The starting design was a 63-residue minibinder that laid two helices against a largely helical face of its target, an anti-sigma factor antagonist.

Target sequence: MADNREAVGHGRLTVVRTETDDITVLGLDGEIDHQSVGGLTRALSPADTAAGRRVVVDLSQVTFMDSSGVNALIGAFHSTQTAQGWLRLVGARGAVLRTLQLVGLDTFVPFHPTLEDALAATDPDN

Starting design: MNKKEDKKIIIRLIFDLSFELIEFFGEIIKAKEKNDKKYDDIVIRFKYLLPVFFNLIDKLAKL

Modelled complex:
């Protein structure tokens, strides 16, 4: 099945959703702020709970993130924990990485340098 | 140098989070008044954000 990208908002943020081995991968490209974060929160929606138990968010192409992005990721973490899954972040760098570290998200959500690393990480009890 | 950049990020986060926390208070009050099933979820999300806000203030005070 060919995946088609769908732009959300004013094109500041592109969210590409793919599924692999019961893991939902969200590839993000652009800026995450109060005007663009809706595409991310929609992609993380509880309506996809069965497919969203195990979620990877790829931030490698994200150039900006404010508190709305932090809030969306915290909500996703809560949802995945409620579904007895997990949330993993990929490729955060620069000011985005510092933002996430300063808020302390790295203390309870695993960060990985690449998508391959996040997909290969060991699950304690699958 | 990194401290100066961190200071700018912290200040921006504190301002942005203050508006989000005010909005959360409003949502908590509305959800409680309407006996909304979302009340517990909103409170849990607020509980994650509030310590973040105070920790950022502590970090700023040390810079």
């Amino acid at each position: 099945m060919a995946d088609n990208r769908e732009a959300v908002g004013h094109g500041r943020l592109t969210v590409v959703r793919t599924e692999t081995d019961d893991i939902t991968v969200l590839g993000l490209d652009g800026e995450i702020d109060h005007q663009s974060v809706g595409g991310l929160t929609r992609a993380l929606s509880p309506a996809d709970t069965a497919a969203g138990r195990r979620v990877v968010v790829d931030l490698s192409q994200v150039t900006f993130m404010d508190s709305s992005g932090v809030n969306a990721l915290i909500g996703a973490f809560h949802s995945t924990q409620t579904a007895q899954g997990w949330l993993r972040l990929v490729g955060a760098r620069g000011a985005v990485l510092r933002t996430l570290q300063l808020v302390g998200l790295d203390t309870f959500v695993p960060f990985h340098p690449t998508l391959e690393d996040a997909l290969a990480a060991t699950d304690p009890d699958n | 140098m990194n401290k100066k950049e961190d200071k700018k990020i912290i200040i921006r986060l504190i301002f942005d989070l203050s508006f989000e926390l005010i909005e959360f208070f409003g949502e908590i009050i509305k959800a409680k008044e309407k006996n909304d099933k979302k009340y517990d979820d909103i409170v849990i999300r607020f509980k994650y954000l509030l310590p973040v806000f105070f920790n950022l203030i502590d970090k700023l005070a040390k810079l």

On the binder's first helix, Ile9, Ile10 and Leu13 together covered the target's Arg98, Thr99, Leu102 and Val103. Further along, the binder's Leu17 and Glu20 met the target's Ser67, and its Asp16 lay near the similarly charged target Asp66. From the second helix, Arg45 hydrogen-bonded to the target's Asn71, Tyr48 rested on Ile74, Val52 on Val103, and Leu56 and Lys59 on Leu102.

All structures and outcomes described here were computed, not measured. Each mutant was compared with the working design, the best obtained up to that point.

## Mutant 1: L49G

Under L49G, interaction with the target was predicted to be disfavoured. Leu49, on the binder's second helix, had only grazed the target's Asn71 and Ile74, and the mutant could not be placed reliably. Glycine removes the side chain and tends to destabilise helices, either of which might have mattered.

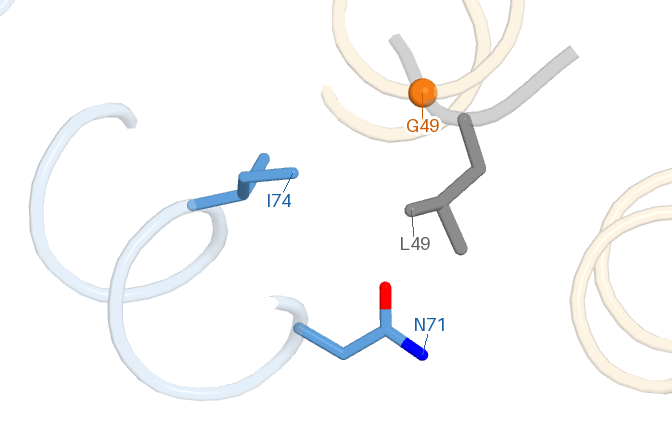
L49G beside the target's Asn71 and Ile74, with the old side chain in gray, the new in orange and target residues in blue. Here and below, any dashes link polar atoms that lie close in one sampled model; the description keeps to bonds found in a majority of the models.

## Mutant 2: L13V+Y48H

What L13V+Y48H produced was weaker predicted binding. The binder's Leu13 had lain against the target's Thr99 and Val103, and its Tyr48 against Ile74. Both replacements plausibly reduced nonpolar coverage, but the mutant's position was uncertain and neither could be blamed alone.

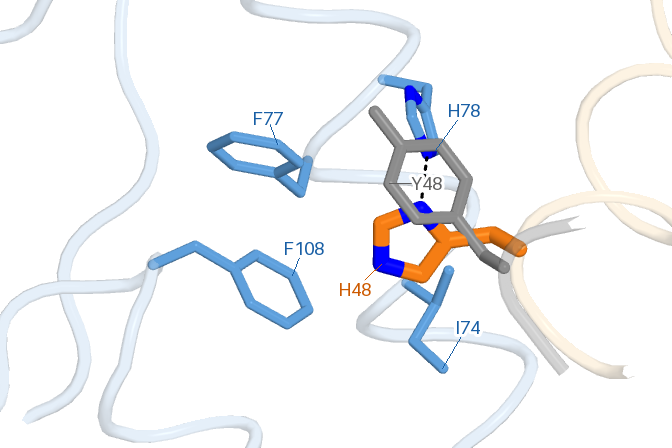
Y48H with the target's Ile74, Phe77, His78 and Phe108.

## Mutant 3: I10F

Introducing I10F lowered predicted binding sharply. The binder's Ile10 had rested on the target's Leu102, and no dependable arrangement emerged with phenylalanine. The rigid ring may have been too bulky for a patch shared with several other binder side chains.

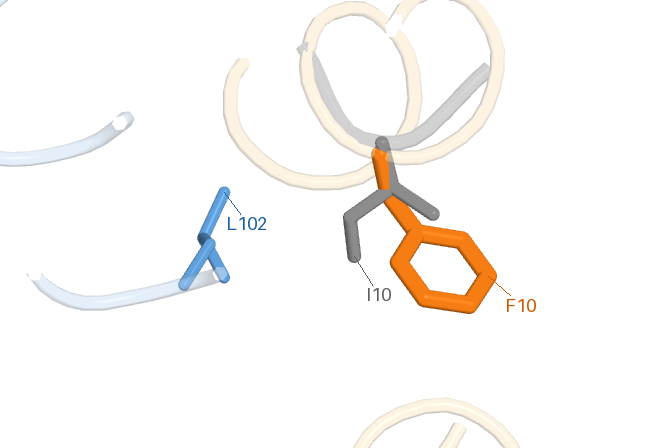
I10F next to the target's Leu102.

## Mutant 4: E5R+R12K

Swapping in E5R+R12K was expected to leave a roughly equivalent binder. On the first helix, Glu5 had made no lasting contact, whereas Arg5 approached the target's Arg98, also positive. Lys12 brushed the target's Phe64 as Arg12 had. Both positions appeared peripheral, and the pair was not retained.

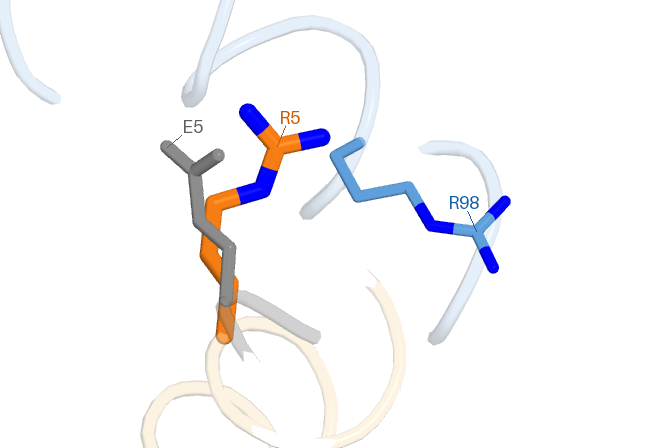
E5R near the target's Arg98.

## Mutant 5: L13I+L49Y

With L13I+L49Y adopted, the binder was predicted to hold the target more loosely, and its placement became uncertain. Isoleucine altered the branching of the side chain facing the target's Thr99 and Val103, while tyrosine added bulk near Asn71 and Ile74. Either could have disturbed the fit, so the starting design remained the working design.

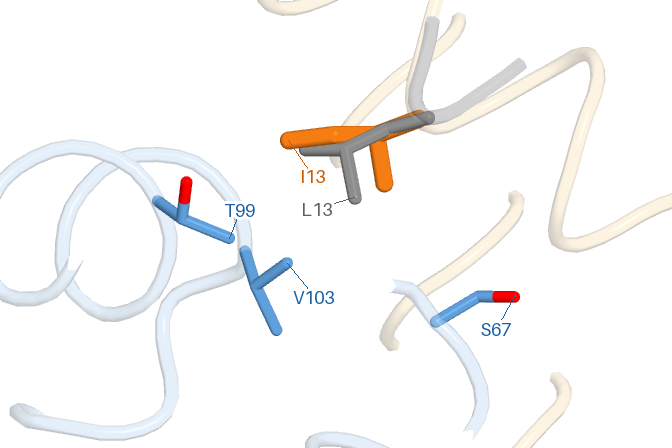
L13I among the target's Ser67, Thr99 and Val103.

## Mutant 6: R45N

With R45N, binding was expected to stay about level with the working design. The binder's Arg45 had hydrogen-bonded to the target's Asn71, while the shorter asparagine only skimmed Gly75 and His78. The arginine's bond therefore seemed to contribute little, though nothing was gained and the replacement was set aside.

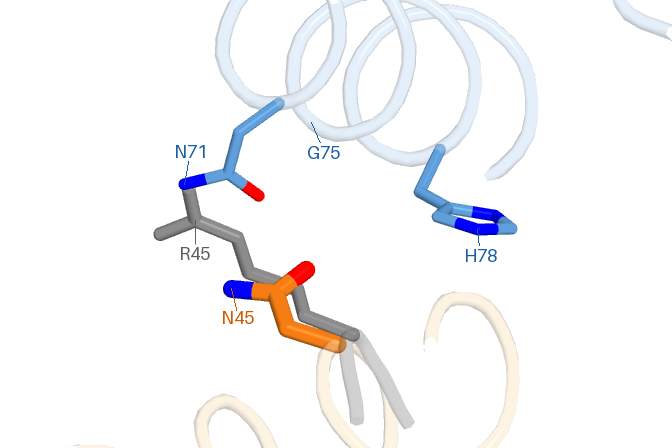
R45N with the target's Asn71, Gly75 and His78.

## Mutant 7: M1P+Y48L

Under M1P+Y48L, interaction with the target was predicted to be favoured. Leu48 kept the tyrosine's contact with the target's Ile74 and added His78, which the binder's Arg45 now also met. Neither residue at position 1 engaged the target steadily. A closer aliphatic fit at position 48 was a plausible explanation, but the replacements were never separated, and both entered the working design.

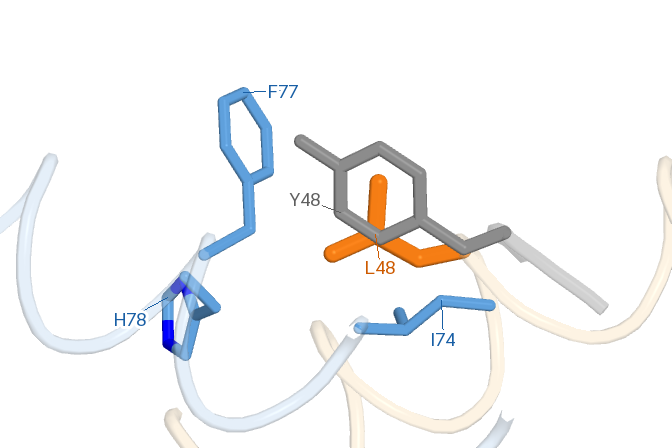
Y48L with the target's Ile74, Phe77 and His78.

## Mutant 8: E20R+F24Y

What E20R+F24Y produced was essentially unaltered predicted binding. In the working design, Glu20 hydrogen-bonded to the target's His34, Asn71 and Ser68 backbone; Arg20 merely leaned on Ser68 and Asn71. Tyr24 kept the phenylalanine's contact with Asn71 and added a hydrogen bond to it. Elsewhere, the binder's Asp16 was no longer near the target's Asp66, and its Arg45 left His78. Gains and losses may have cancelled, and the pair was dropped.

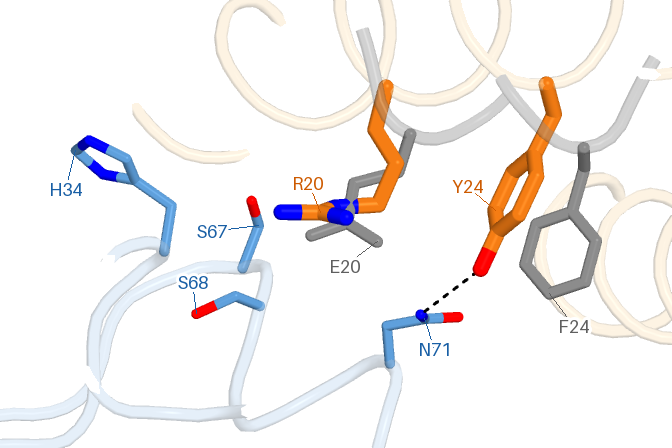
E20R+F24Y with the target's His34, Ser67, Ser68 and Asn71.

## Mutant 9: L17N

Introducing L17N lowered predicted binding greatly. Leu17, on the binder's first helix, had sat against the target's Ser67, and the mutant had no trustworthy placement. Although serine is polar, this spot apparently called for a nonpolar partner, perhaps because a buried amide would struggle to satisfy its hydrogen bonds.

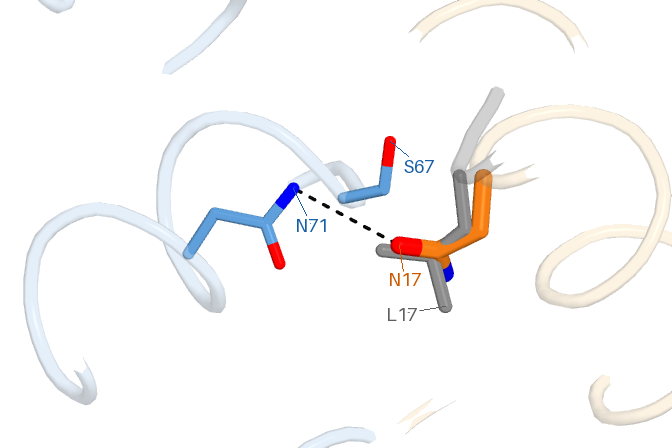
L17N beside the target's Ser67 and Asn71.

## Mutant 10: F24V

Swapping in F24V left a binder of about equal predicted strength. The smaller valine gave up the ring's contact with the target's Asn71, and the binder's Arg45 again lost His78. Neither contact appeared essential, but Phe24 was kept.

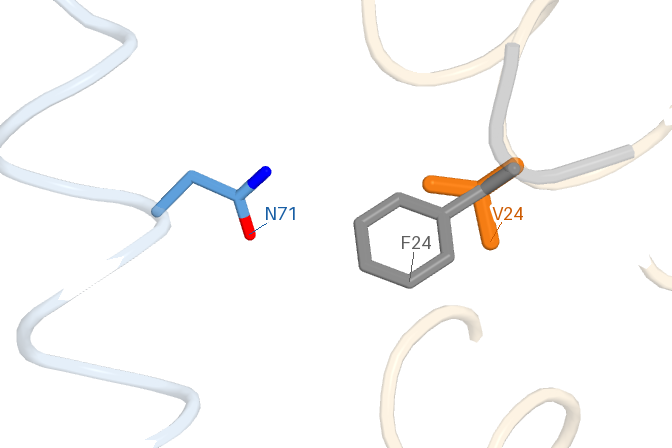
F24V near the target's Asn71.

## Mutant 11: Y39F

Once Y39F was introduced, the binder was predicted to bind much as before. Neither ring at this second-helix position touched the target consistently, so the hydroxyl had no evident interface role. The binder's Asp16 no longer neighboured the target's Asp66, without apparent benefit, and Tyr39 stayed.

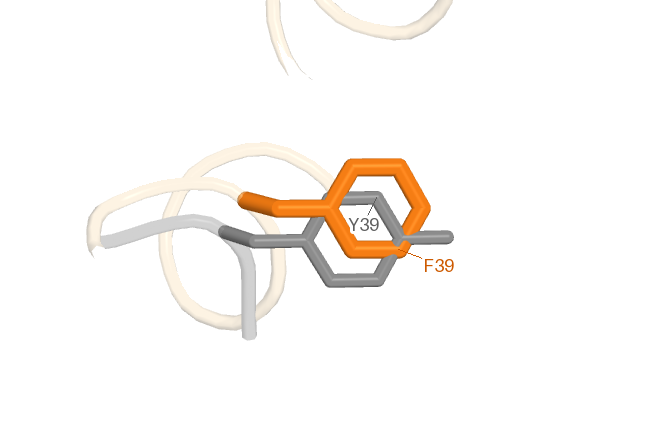
Y39F, with no target residue close enough to be drawn.

## Mutant 12: D6E

With D6E, binding was expected to decrease relative to the working design. Like Asp6, the binder's Glu6 formed a salt bridge with the target's Arg98 and touched Leu102, but the binder's Ile9 lost its contact with Arg98. The longer acid may have held the arginine in a less useful position, suggesting that reach mattered as well as charge.

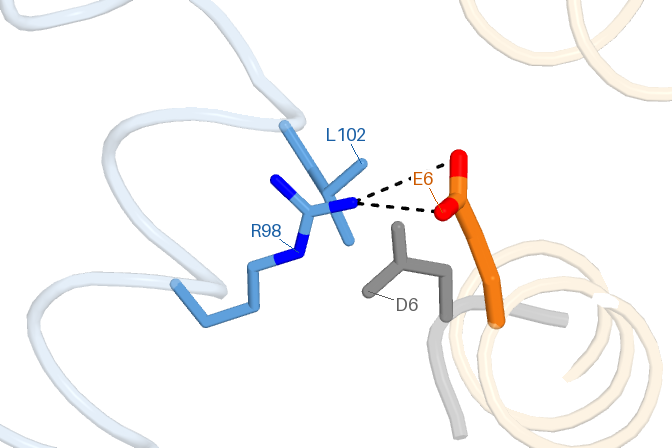
D6E with the target's Arg98 and Leu102.

## Mutant 13: D41S

Under D41S, interaction with the target was predicted to be disfavoured. Asp41, on the binder's second helix, had lightly touched the target's His78, whereas serine made no persistent contact. A weak polar attraction may have been lost, although so slight a contact did not fully explain the result.

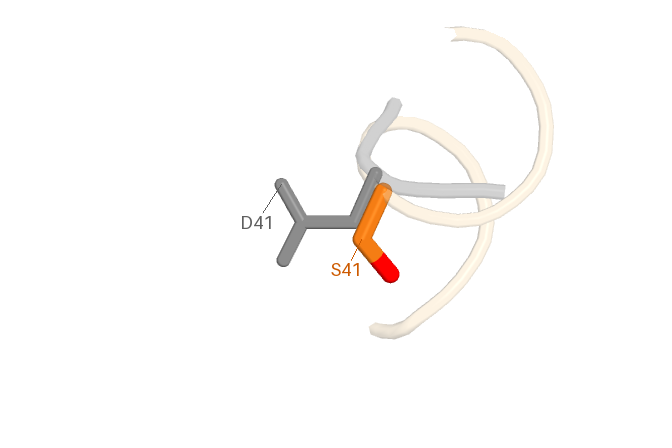
D41S, with the old binder laid onto the new pose and no target residue close enough to be drawn.

## Mutant 14: E5K

What E5K produced was little change in predicted binding. Neither glutamate nor lysine at this binder position made stable contact with the target. As in the earlier mutant containing E5R, charge reversal was tolerated without advantage, and it was not carried forward.

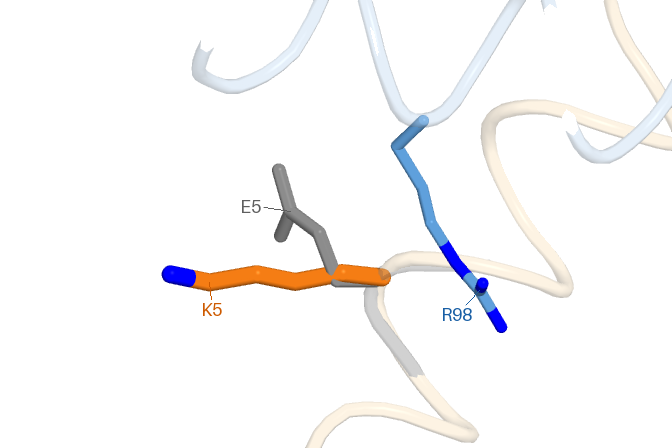
E5K near the target's Arg98.

## Mutant 15: E20I

Introducing E20I raised predicted binding by a large margin. Ile20 gave up the glutamate's hydrogen bonds to the target's His34, Ser68 and Asn71 but still lay against Ser67 and Asn71. The binder's Leu13 gained a backbone hydrogen bond to Ser67, while its Leu48 lost His78.

The glutamate's bonds may not have repaid the cost of stripping water from a charge, and a compact nonpolar residue perhaps let the helix settle better. This reading also fitted the lack of gain from the mutant with charged Arg20. E20I joined the working design.

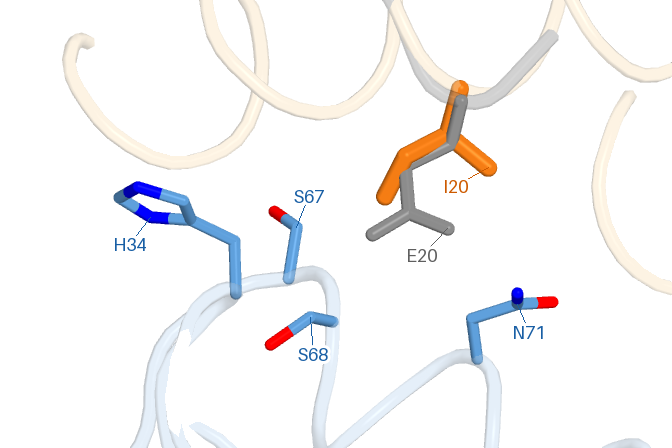
E20I with the target's His34, Ser67, Ser68 and Asn71.

## Mutant 16: L17F

Swapping in L17F left a binder predicted to be weaker. Phe17 kept the leucine's contact with the target's Ser67 and extended to Val70 and Val103, but the hydrogen bond between the binder's Leu13 backbone and Ser67 disappeared. The ring may have propped the helix away, suggesting that this position needed moderate size as well as nonpolar character.

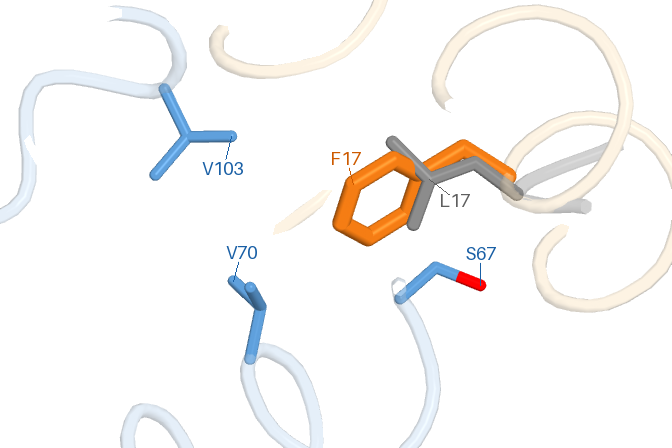
L17F with the target's Ser67, Val70 and Val103.

## Mutant 17: R45H

Once R45H was introduced, the binder was predicted to bind more tightly. Arg45 had by then been resting on the target's Gly75 and His78. His45 hydrogen-bonded to Asn71 and to the backbone of Asn71 and Gly75, while lying against Ile74 and Gly75. The binder's Leu48 regained His78, although its Ile9 lost Arg98 and its Phe24 lost Asn71.

Glycine leaves the target's backbone exposed, and a flat polar ring could probably cover and bond to it better than arginine or asparagine had. R45H was carried forward.

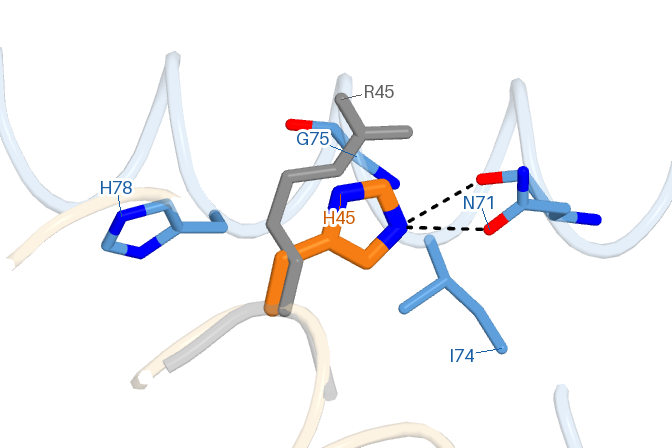
R45H with the target's Asn71, Ile74, Gly75 and His78.

## Mutant 18: D16E

With D16E, binding was expected to increase relative to the working design. The binder's Glu16 remained near the target's acidic Asp66, but now lay against Ser67 and hydrogen-bonded to its side chain and backbone. The added methylene apparently brought the carboxylate within reach, outweighing any remaining repulsion and the loss of contact between the binder's Leu13 and the target's Val103. The replacement was retained.

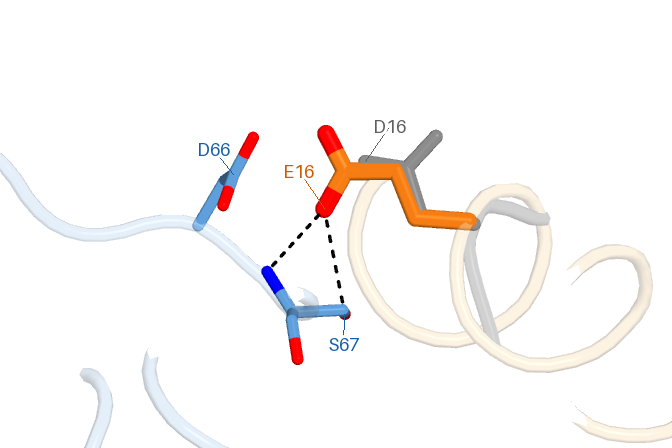
D16E with the target's Asp66 and Ser67.

## Mutant 19: L17M+I22A

Under L17M+I22A, interaction with the target was predicted to be largely unaffected. The binder's Met17 only brushed the target's Ser67 and Val70, and position 22 made no regular contact before or after. Flexible, nonpolar methionine seemed an acceptable substitute for leucine, though it was not tested alone. The pair was not kept.

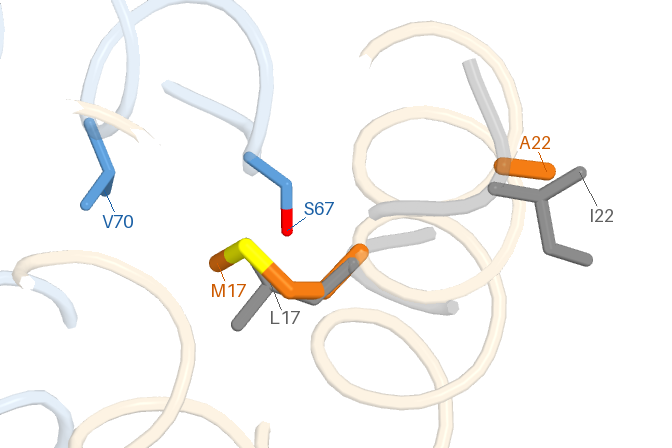
L17M+I22A with the target's Ser67 and Val70.

## The final design and the target's preferences

The best design overall was mutant 18, which carried M1P+D16E+E20I+R45H+Y48L. Its interface was modelled with confidence, and its predicted binding was far better than at the start.

Final design: PNKKEDKKIIIRLIFELSFILIEFFGEIIKAKEKNDKKYDDIVIHFKLLLPVFFNLIDKLAKL

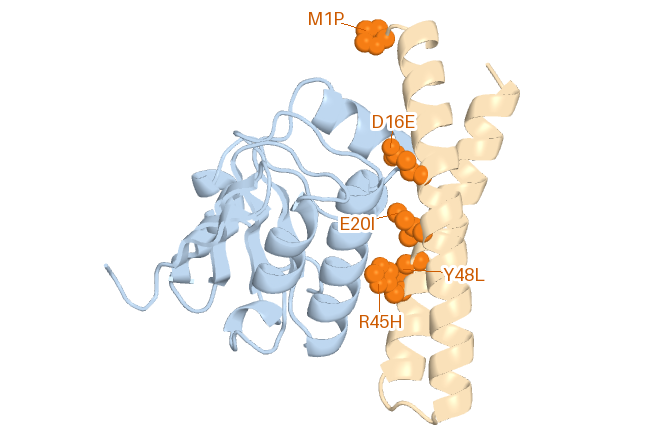
The whole final complex, with the target in pale blue, the binder in pale orange and the side chains that differ from the start as orange spheres.

Around the target's Ser67 and Asn71, the predictions favoured medium-sized nonpolar side chains at binder positions 17 and 20, with isoleucine at 20 giving the largest gain, flanked by a glutamate at 16 long enough to bond to Ser67. Along the target's Asn71 to His78, they favoured histidine at binder position 45 and aspartate at 41, which finally hydrogen-bonded to His78. Leucines at 48 and 49 covered the target's Ile74, although the evidence for Leu48 came from a paired replacement.

The target's Thr99, Leu102 and Val103 were covered by the binder's aliphatic Ile9, Ile10, Leu13, Val52 and Leu56, of which only positions 10 and 13 were varied. Beside them, the target's Arg98 paired better with aspartate than with glutamate at binder position 6.

Changes tried at binder positions 5, 12, 22, 24 and 39 made little difference. The predictions argued against phenylalanine at 10 or 17, asparagine at 17, a charged residue at 20, serine at 41 and glycine at 49 and, less certainly, against β-branched residues at 13.